# Recognition of a Rieske (2Fe-2S) protein by a nanobody

The target is a Rieske (2Fe-2S) protein from the Terrabacteria group.

Target sequence: MAEFITVAATSDVEEGAAKAFEVKGAEVAVARSGSALYAFSDICTHRHCNLSMGGEIDGTTIRCECHGSMFSMETGEVIEGPATEAIKTYGVREQDGQIQVEA

Starting nanobody, the first reference: QVQLVESGGGLVQAGGSLRLSCAASGSIDDLDIRGWYRQAPGKQRELVAAIPGTGRRGYADSVKGRFTLSRDNAKNTVYLQMNSLKPEDTAVYYCNVNDDERYWGQGTQVTVSS

Folding the sequences together gives this model.
């Protein structure tokens, strides 16, 4: 059953940054870009580097630091290899000063 | 069953330092310790530092420049050197191994007082 789970305060994820949390056994990155939040699997599908660890956020994309794979934070789709598999995305919202992930 | 043993936590004044250790023990020697999480009361575990499969060290922005992760593969032990500690670093710190089967230790409490 999906539910919204509080992972952080609104201020904990700064513009252009990502943090990762364990949510129901999954590693979920939460990133802020512009006025929006995005939640997605923190694990790059190429060689399992953590996207939140040095990943470069630009608009709605994040680039893995290790080998440069690029993913849409909106859809999880691969924009640029070497990765070939999409990352999972999650619902995310800000409510009552808290960031919540749907998992 | 594998047992992860975190140690090195304690009570420290702001600005101080601690060194955490994580060792795997048990019958499985092929486990690869991957990094450190921390959990403050009422919150989810937050990733703090990681050694991905390439061996490159990653750090959360909130600890970059203050925390240093190292690994001694011969001892199957990972260390987290924590400098310039702040009250917001107060948490139980956990190491983990093997992304597929998420093994967690009991954790080690770090308390940073102002």
């Amino acid at each position: 059953m999906a539910e919204f789970i509080t992972v952080a305060a609104t201020s904990d994820v700064e513009e252009g940054a990502a943090k990762a949390f364990e949510v129901k056994g999954a590693e979920v990155a939460v990133a802020r870009s512009g006025s929006a939040l995005y939640a997605f699997s923190d694990i790059c599908t190429h060689r399992h580097c953590n996207l939140s660890m040095g990943g470069e956020i630009d608009g709605t994309t994040i680039r893995c630091e290790c080998h440069g794979s690029m993913f849409s934070m909106e859809t999880g789709e691969v924009i640029e290899g070497p990765a070939t598999e999409a990352i999972k995305t999650y619902g995310v919202r800000e409510q009552d000063g808290q960031i919540q992930v749907e998992a | 069953q594998v047992q992860l043993v975190e140690s090195g936590g304690g009570l420290v004044q702001a600005g101080g330092s601690l060194r955490l250790s994580c060792a795997a023990s048990g019958s499985i020697d092929d486990l690869d310790i991957r990094g450190w999480y921390r959990q403050a009361p009422g919150k989810q575990r937050e990733l703090v530092a990681a050694i991905p499969g390439t061996g490159r060290r990653g750090y959360a922005d909130s600890v970059k420049g203050r925390f240093t992760l190292s690994r001694d593969n011969a001892k199957n032990t990972v260390y987290l050197q924590m400098n310039s500690l702040k009250p917001e670093d107060t948490a139980v710190y956990y190491c983990n191994v093997n992304d597929d089967e998420r093994y967690w230790g009991q954790g080690t409490q770090v308390t940073v007082s102002s």

Structures and binding effects alike are computed here, and however plausible they look, none has been measured.

## G58Y

Changing Gly58 to tyrosine is predicted to weaken binding severely. Gly58 sits in CDR2, where it makes only slight contact with target Met53. With tyrosine in its place, the model cannot settle on a trustworthy arrangement of the complex, so there are no new contacts to interpret. A likely reason is size: a large aromatic side chain now has to fit where there was none. The starting design remains the reference.

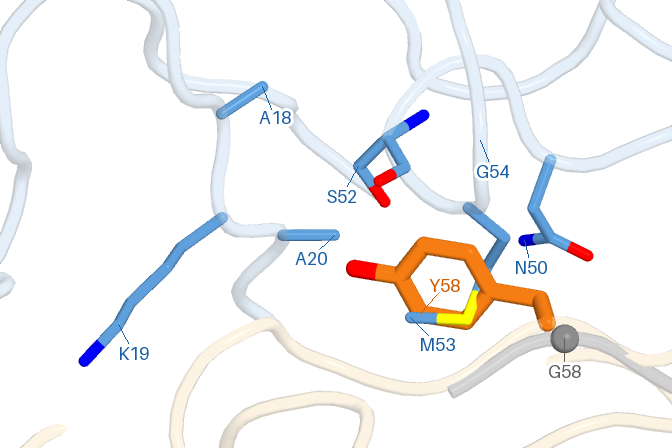
G58Y, with the new tyrosine in orange laid onto the earlier design's pose, near target residues Ala20, Asn50 and Met53 in blue. Dashes in these pictures mark polar contacts in a single prediction; the description keeps to bonds found in a majority of the models.

## R56H

The R56H mutant has higher predicted affinity than the reference. Arg56, also in CDR2, only grazes target Glu65 and Cys66, whereas His56 rests firmly against Cys66. The compact ring may settle there more easily than a long, flexible arginine. Other binder residues gain contacts too: the Arg34 side chain hydrogen-bonds to the backbone of target His48, and Tyr37 lies against target Phe21 and Glu22. His56 is carried forward in the new reference.

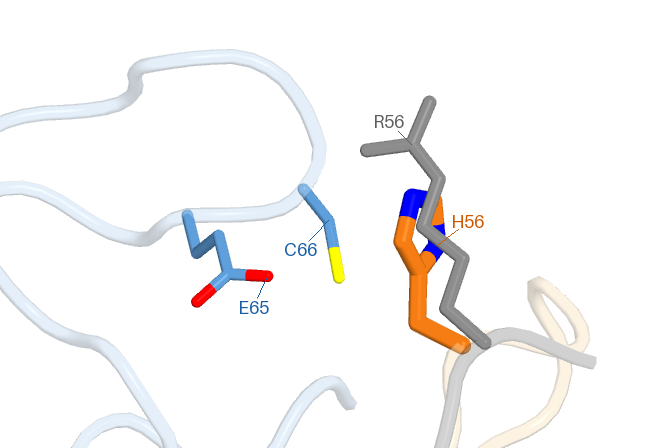
R56H beside target residues Glu65 and Cys66.

## I33N/Y59L

Two changes made together, I33N in CDR1 and Y59L in CDR2, are predicted to boost binding. Ile33 has no steady partner on the target, while Asn33 lightly touches target His48. At position 59, leucine keeps the same slight contact with target Met53 that tyrosine had. Elsewhere the effects are mixed. Binder Asn98 gains a hydrogen bond to target Glu27, but Arg34 loses its bond to the His48 backbone, Tyr37 its contact with Glu22, and Gln44 its hydrogen bond to the Glu22 backbone. A polar asparagine plausibly suits the histidine better than isoleucine does, but the two changes cannot be credited separately. Both enter the reference.

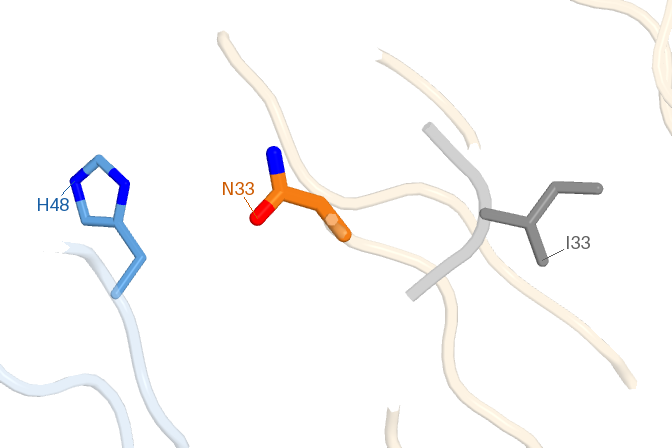
I33N near target His48, with the old binder laid onto the new pose.

## R102E

Predicted binding is reduced when Arg102 becomes glutamate. In the reference this CDR3 arginine is well occupied: its side chain hydrogen-bonds to the backbone of target Gly25, lies against Ala26 and Glu27, and forms a salt bridge with Glu27. Glu102 still lies against target Glu27, but now as one negative charge beside another. Exchanging attraction for repulsion may contribute to the loss in this reference, which keeps Arg102.

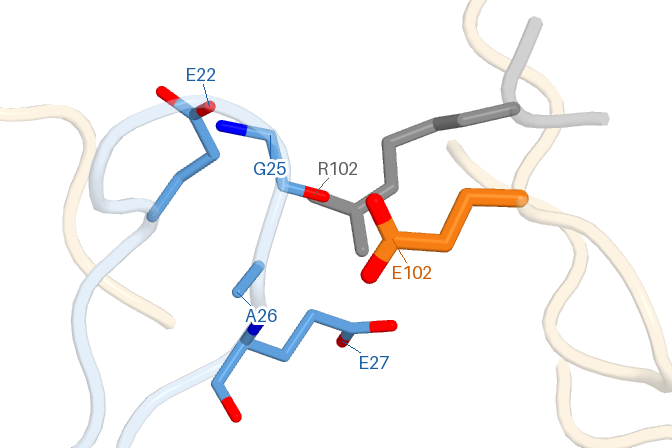
R102E near target residues Glu22, Gly25, Ala26 and Glu27.

## L59Y/R102E

With L59Y added to R102E, predicted binding is unchanged from the reference. Glu102 behaves as it did alone, lying against target Glu27 despite the like charge, and Tyr59 touches target Met53 as slightly as Leu59 does. One contact is new: binder Asn33 hydrogen-bonds to target Asn50. That bond may help offset the unfavorable charge, although the contacts at position 59 itself do not show how tyrosine would bring this about. Neither change is kept.

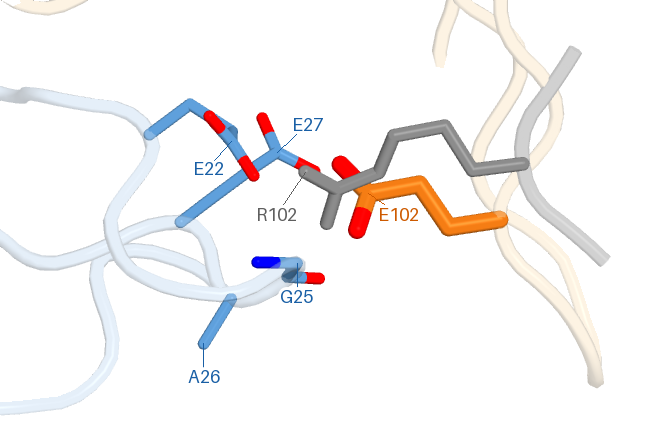
R102E, from the double mutant, near target residues Glu22, Gly25, Ala26 and Glu27.

## L59F

L59F, tried alone, leaves predicted affinity about where it was. Phenylalanine, like leucine, has only a light contact with target Met53. With so little of the side chain engaged, exchanging one bulky hydrophobic group for another may simply matter little. Leu59 stays in the reference.

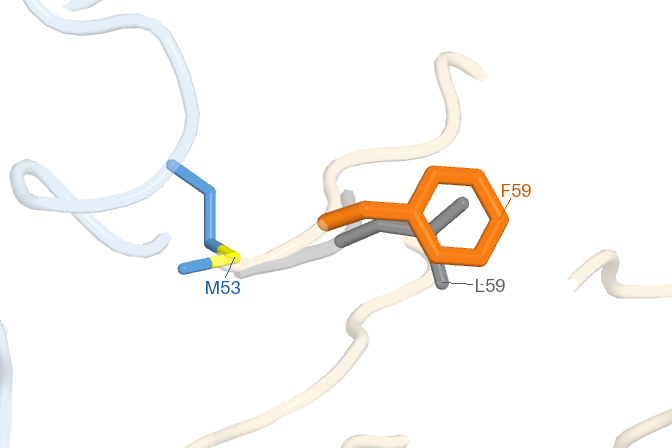
L59F beside target Met53.

## P52A

Replacing Pro52 with alanine is predicted to diminish binding. This CDR2 proline lies against target Cys49; the smaller Ala52 instead lightly touches Glu65 and Cys66. The whole pose also shifts. Binder Asn33 moves against Cys49, Tyr37 hydrogen-bonds to Asn50, and Ala50 lies against Met53, but Gln44 leaves target Ile5 and Val7, and Arg45 loses its backbone-to-backbone hydrogen bond with Glu22. Those framework losses may outweigh the gains, and with so much moving, the result cannot be pinned on the missing proline ring alone. The reference keeps Pro52.

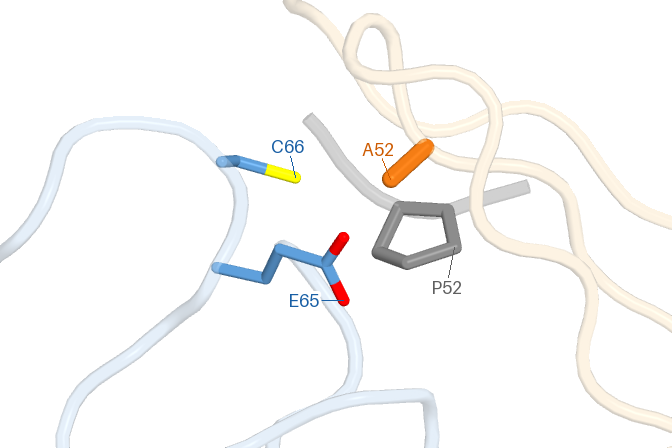
P52A near target residues Glu65 and Cys66, with the old binder laid onto the new pose.

## N98F

The N98F mutant is predicted to bind more strongly. Asn98, in CDR3, hydrogen-bonds to target Glu27 and lies against it. Phe98 gives up both interactions and rests against target His48 instead. A large aromatic side chain can cover more of the histidine than asparagine could, which may repay the lost hydrogen bond. Phe98 joins the reference.

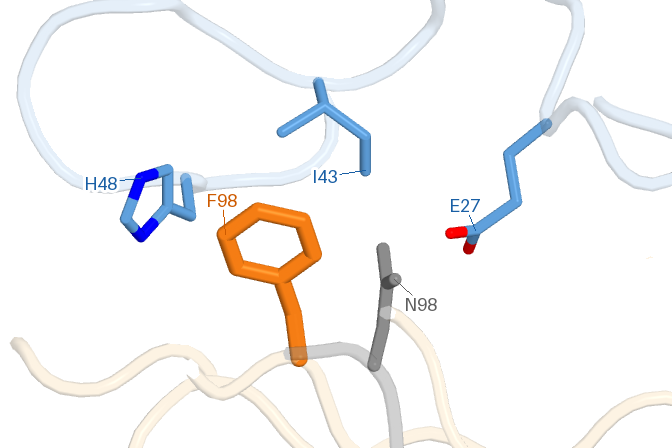
N98F among target residues Glu27, Ile43 and His48.

## N33Q/H56M

Together, N33Q and H56M lower the predicted affinity. In the reference, the Asn33 side chain hydrogen-bonds to the backbone of target His48, lies against that residue and also hydrogen-bonds to Asn50. Gln33 retains only the bond to Asn50. Meanwhile His56 leaves target Cys66, and Met56 lies against Glu65, a nonpolar side chain beside a charged one. Either change could be at fault, and the pair does not tell them apart. The reference is unaltered.

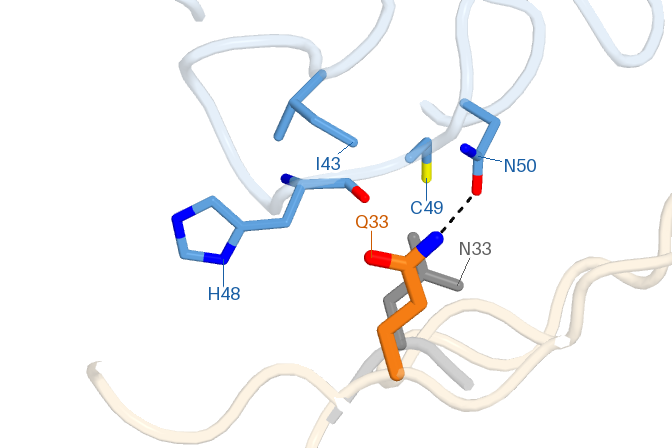
N33Q near target residues Ile43, His48, Cys49 and Asn50.

## F98V

Trimming Phe98 to valine is predicted to weaken binding drastically. The phenylalanine lies against target His48; the valine has no steady contact with the target at all. Valine is smaller and lacks an aromatic ring, so it probably cannot fill the same space. Because this is a single change, the loss belongs to position 98. Phe98 remains.

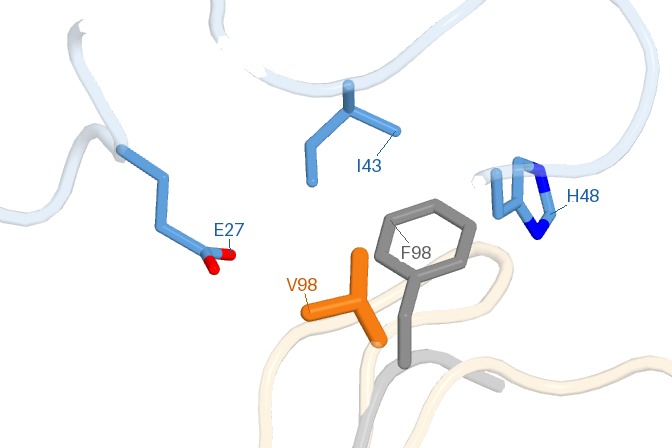
F98V among target residues Glu27, Ile43 and His48.

## G58N

Predicted binding is reduced by G58N. Here the new side chain does find a partner: Asn58 rests against target Met53, which Gly58 only brushes. At the same time, binder Asn96 loses its hydrogen bond to target Glu27. A polar amide beside a hydrophobic methionine is probably a poor exchange for that bond. Glycine is retained at position 58.

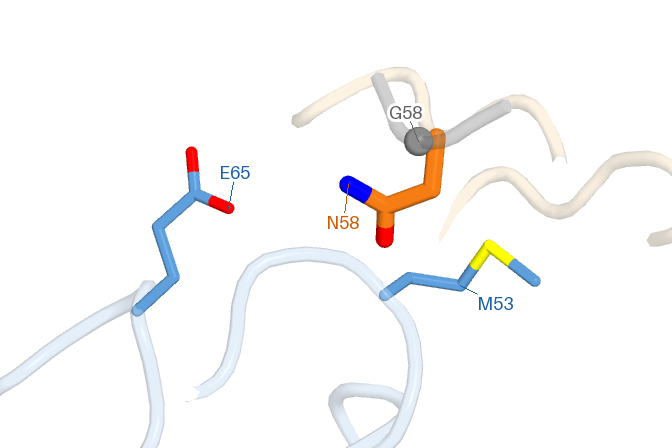
G58N near target residues Met53 and Glu65.

## D32Y/F98E

The D32Y/F98E mutant is predicted to bind far more weakly. Asp32, in CDR1, hydrogen-bonds to target His48, and Tyr32 has no steady contact in its place. Phe98 also leaves His48, and Glu98 brings a negative charge close to target Glu27. The damage spreads: binder Asn33 no longer lies against His48, Tyr37 against Phe21, or Ala50 against Asn50. Repulsion between the two glutamates is a plausible contributor, and F98V has already shown that losing Phe98 alone is costly. How much D32Y adds is unknown. Neither change is adopted.

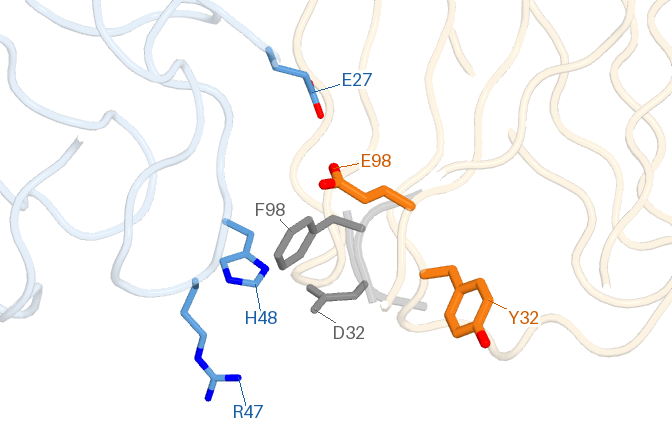
F98E and D32Y near target residues Glu27, Arg47 and His48.

## T54I

T54I is predicted to weaken binding. Thr54, in CDR2, lies against target Cys66 and His67, while Ile54 turns up against Glu65. Isoleucine is purely hydrophobic and so likely a poor neighbor for a charged glutamate. The reference keeps Thr54.

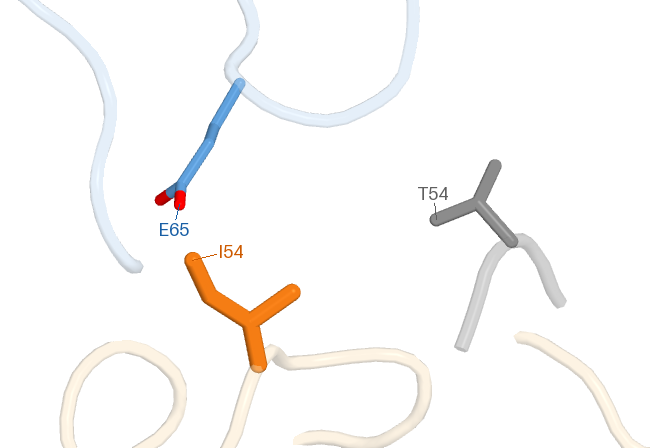
T54I beside target Glu65, with the old binder laid onto the new pose.

## P52A with Phe98 in place

The same P52A change, now made in a reference that carries Phe98, is predicted to improve binding. Pro52 lies against target Cys49 and Cys66, and Ala52 touches both only lightly. Looser contact does not explain a gain. Perhaps the smaller alanine relieves some crowding, but the contacts do not show it. What is clear is that the effect of this change depends on its surroundings. Ala52 enters the reference.

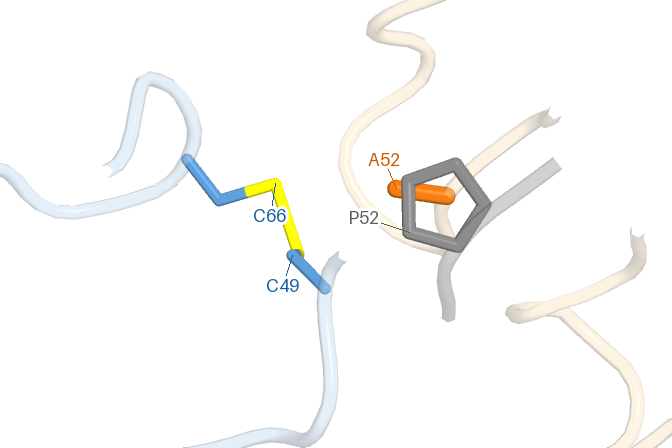
P52A near target residues Cys49 and Cys66.

## L31I/R102E

Combining L31I with R102E is predicted to strengthen binding. Leu31, in CDR1, has no steady contact, whereas Ile31 lightly touches target Arg47 and His48. Arg102 gives up its salt bridge with target Glu27, and Glu102 lies against that residue despite the like charge. Other binder residues gain: Tyr37 lies against Glu22, the Gln44 side chain hydrogen-bonds to the Glu22 backbone, and Phe98 reaches Ile43 as well as His48. Gln44 does lose its contact with Ile5. These gains may outweigh the poorer charge pairing, but the two changes cannot be separated. Both are carried forward.

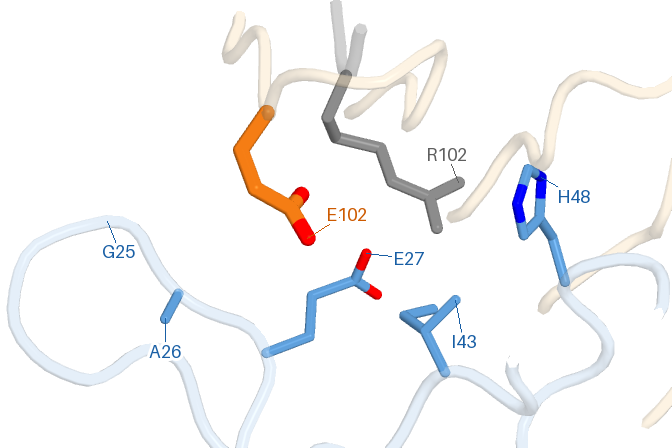
R102E near target residues Gly25, Ala26, Glu27, Ile43 and His48.

## N33I/F98W

Predicted affinity is far lower when N33I and F98W are combined. Asn33 has two hydrogen bonds, one to the backbone of target His48 and one to Asn50, and it lies against His48; Ile33 has no steady contact. Trp98 stays against His48 but loses Ile43. Binder Arg34 compensates in part, with a salt bridge to target Glu27 and both a backbone hydrogen bond and side-chain contact at His48. Isoleucine's side chain cannot hydrogen-bond, which may explain much of the loss, though tryptophan's share is unresolved. The reference stands.

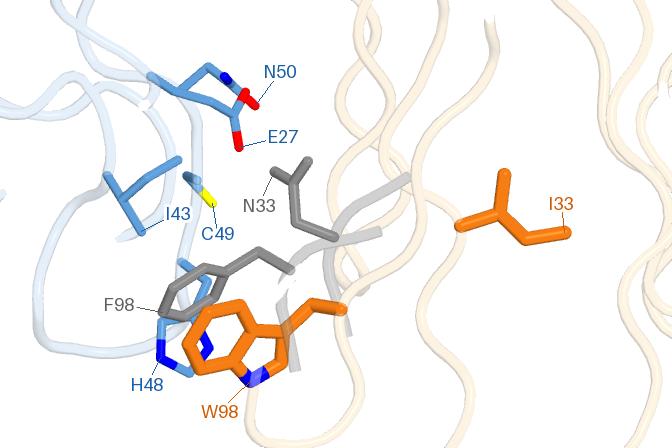
F98W and N33I among target residues Glu27, Ile43, His48, Cys49 and Asn50.

## T54S/N96S

The T54S/N96S pair leaves predicted binding essentially unchanged. Thr54 lightly touches target Cys49, Cys66 and His67, and Ser54 keeps only the touch on Cys49. In CDR3, Asn96 hydrogen-bonds to target Glu27, while Ser96 merely grazes it. Against these losses, binder Asp32 gains a hydrogen bond to His48 and lies against it, which may balance the account. Neither serine is kept.

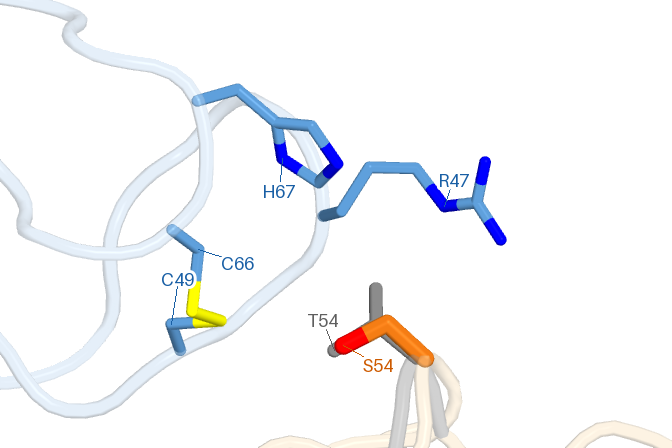
T54S near target residues Arg47, Cys49, Cys66 and His67.

## N33W

N33W is predicted to diminish binding greatly. Asn33 holds target His48 and Asn50 through the hydrogen bonds already described. With Trp33, the model offers no reliable placement, so the new contacts cannot be read. Tryptophan is much bulkier and probably does not fit the space that asparagine fills. Asn33 stays.

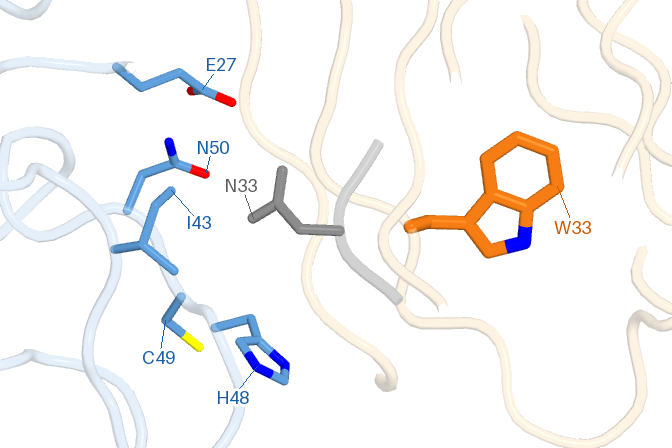
N33W among target residues Glu27, Ile43, His48, Cys49 and Asn50.

## The final design

The best design overall is the L31I/R102E mutant, which also carries I33N, P52A, R56H, Y59L and N98F. Its predicted affinity is far higher than that of the starting nanobody, and its modelled interface is confident.

Final nanobody: QVQLVESGGGLVQAGGSLRLSCAASGSIDDIDNRGWYRQAPGKQRELVAAIAGTGHRGLADSVKGRFTLSRDNAKNTVYLQMNSLKPEDTAVYYCNVFDDEEYWGQGTQVTVSS

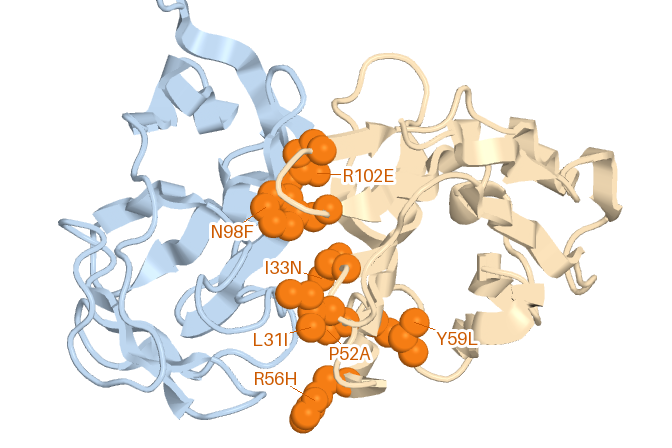
The whole final complex, with the target in pale blue, the binder in pale orange and the side chains that differ from the start as orange spheres.

## What this target wants from a binder

The predictions favor a broad framework contact combined with a few well-chosen loop side chains. On the framework, Tyr37 covers target Phe21, Glu22 and Glu27 and hydrogen-bonds to Glu27. Gln44, Arg45 and Leu47 line the strands around Ala20 to Glu22, Arg45 and Leu47 through backbone hydrogen bonds, while Glu46 lies against Phe21 and Trp104 against Glu22. None of these was varied, so their importance is inferred from contacts alone.

Around target His48, the predictions favor two different side chains. Position 33 wants a compact polar group, best met by asparagine: tryptophan alone is severely damaging, and glutamine and isoleucine appear only in weaker pairs. Position 98 wants a large aromatic. Phenylalanine improves on asparagine and valine fails badly, while tryptophan and glutamate were tested only alongside other changes.

In CDR2, glycine is favored at position 58, since both side chains tried there are predicted to hurt. Histidine suits position 56, and threonine is better than isoleucine at position 54, near Glu65. Position 59 accepts leucine or phenylalanine equally.

Some lessons depend on context. Alanine at position 52 hurts in one reference and helps in another. Glutamate at position 102 weakens binding alone, yet belongs to the best design, so a negative charge near target Glu27 is a risk to test rather than a rule to follow. Above all, the predictions advise against bulk at positions 33 and 58 and against losing the aromatic ring at position 98.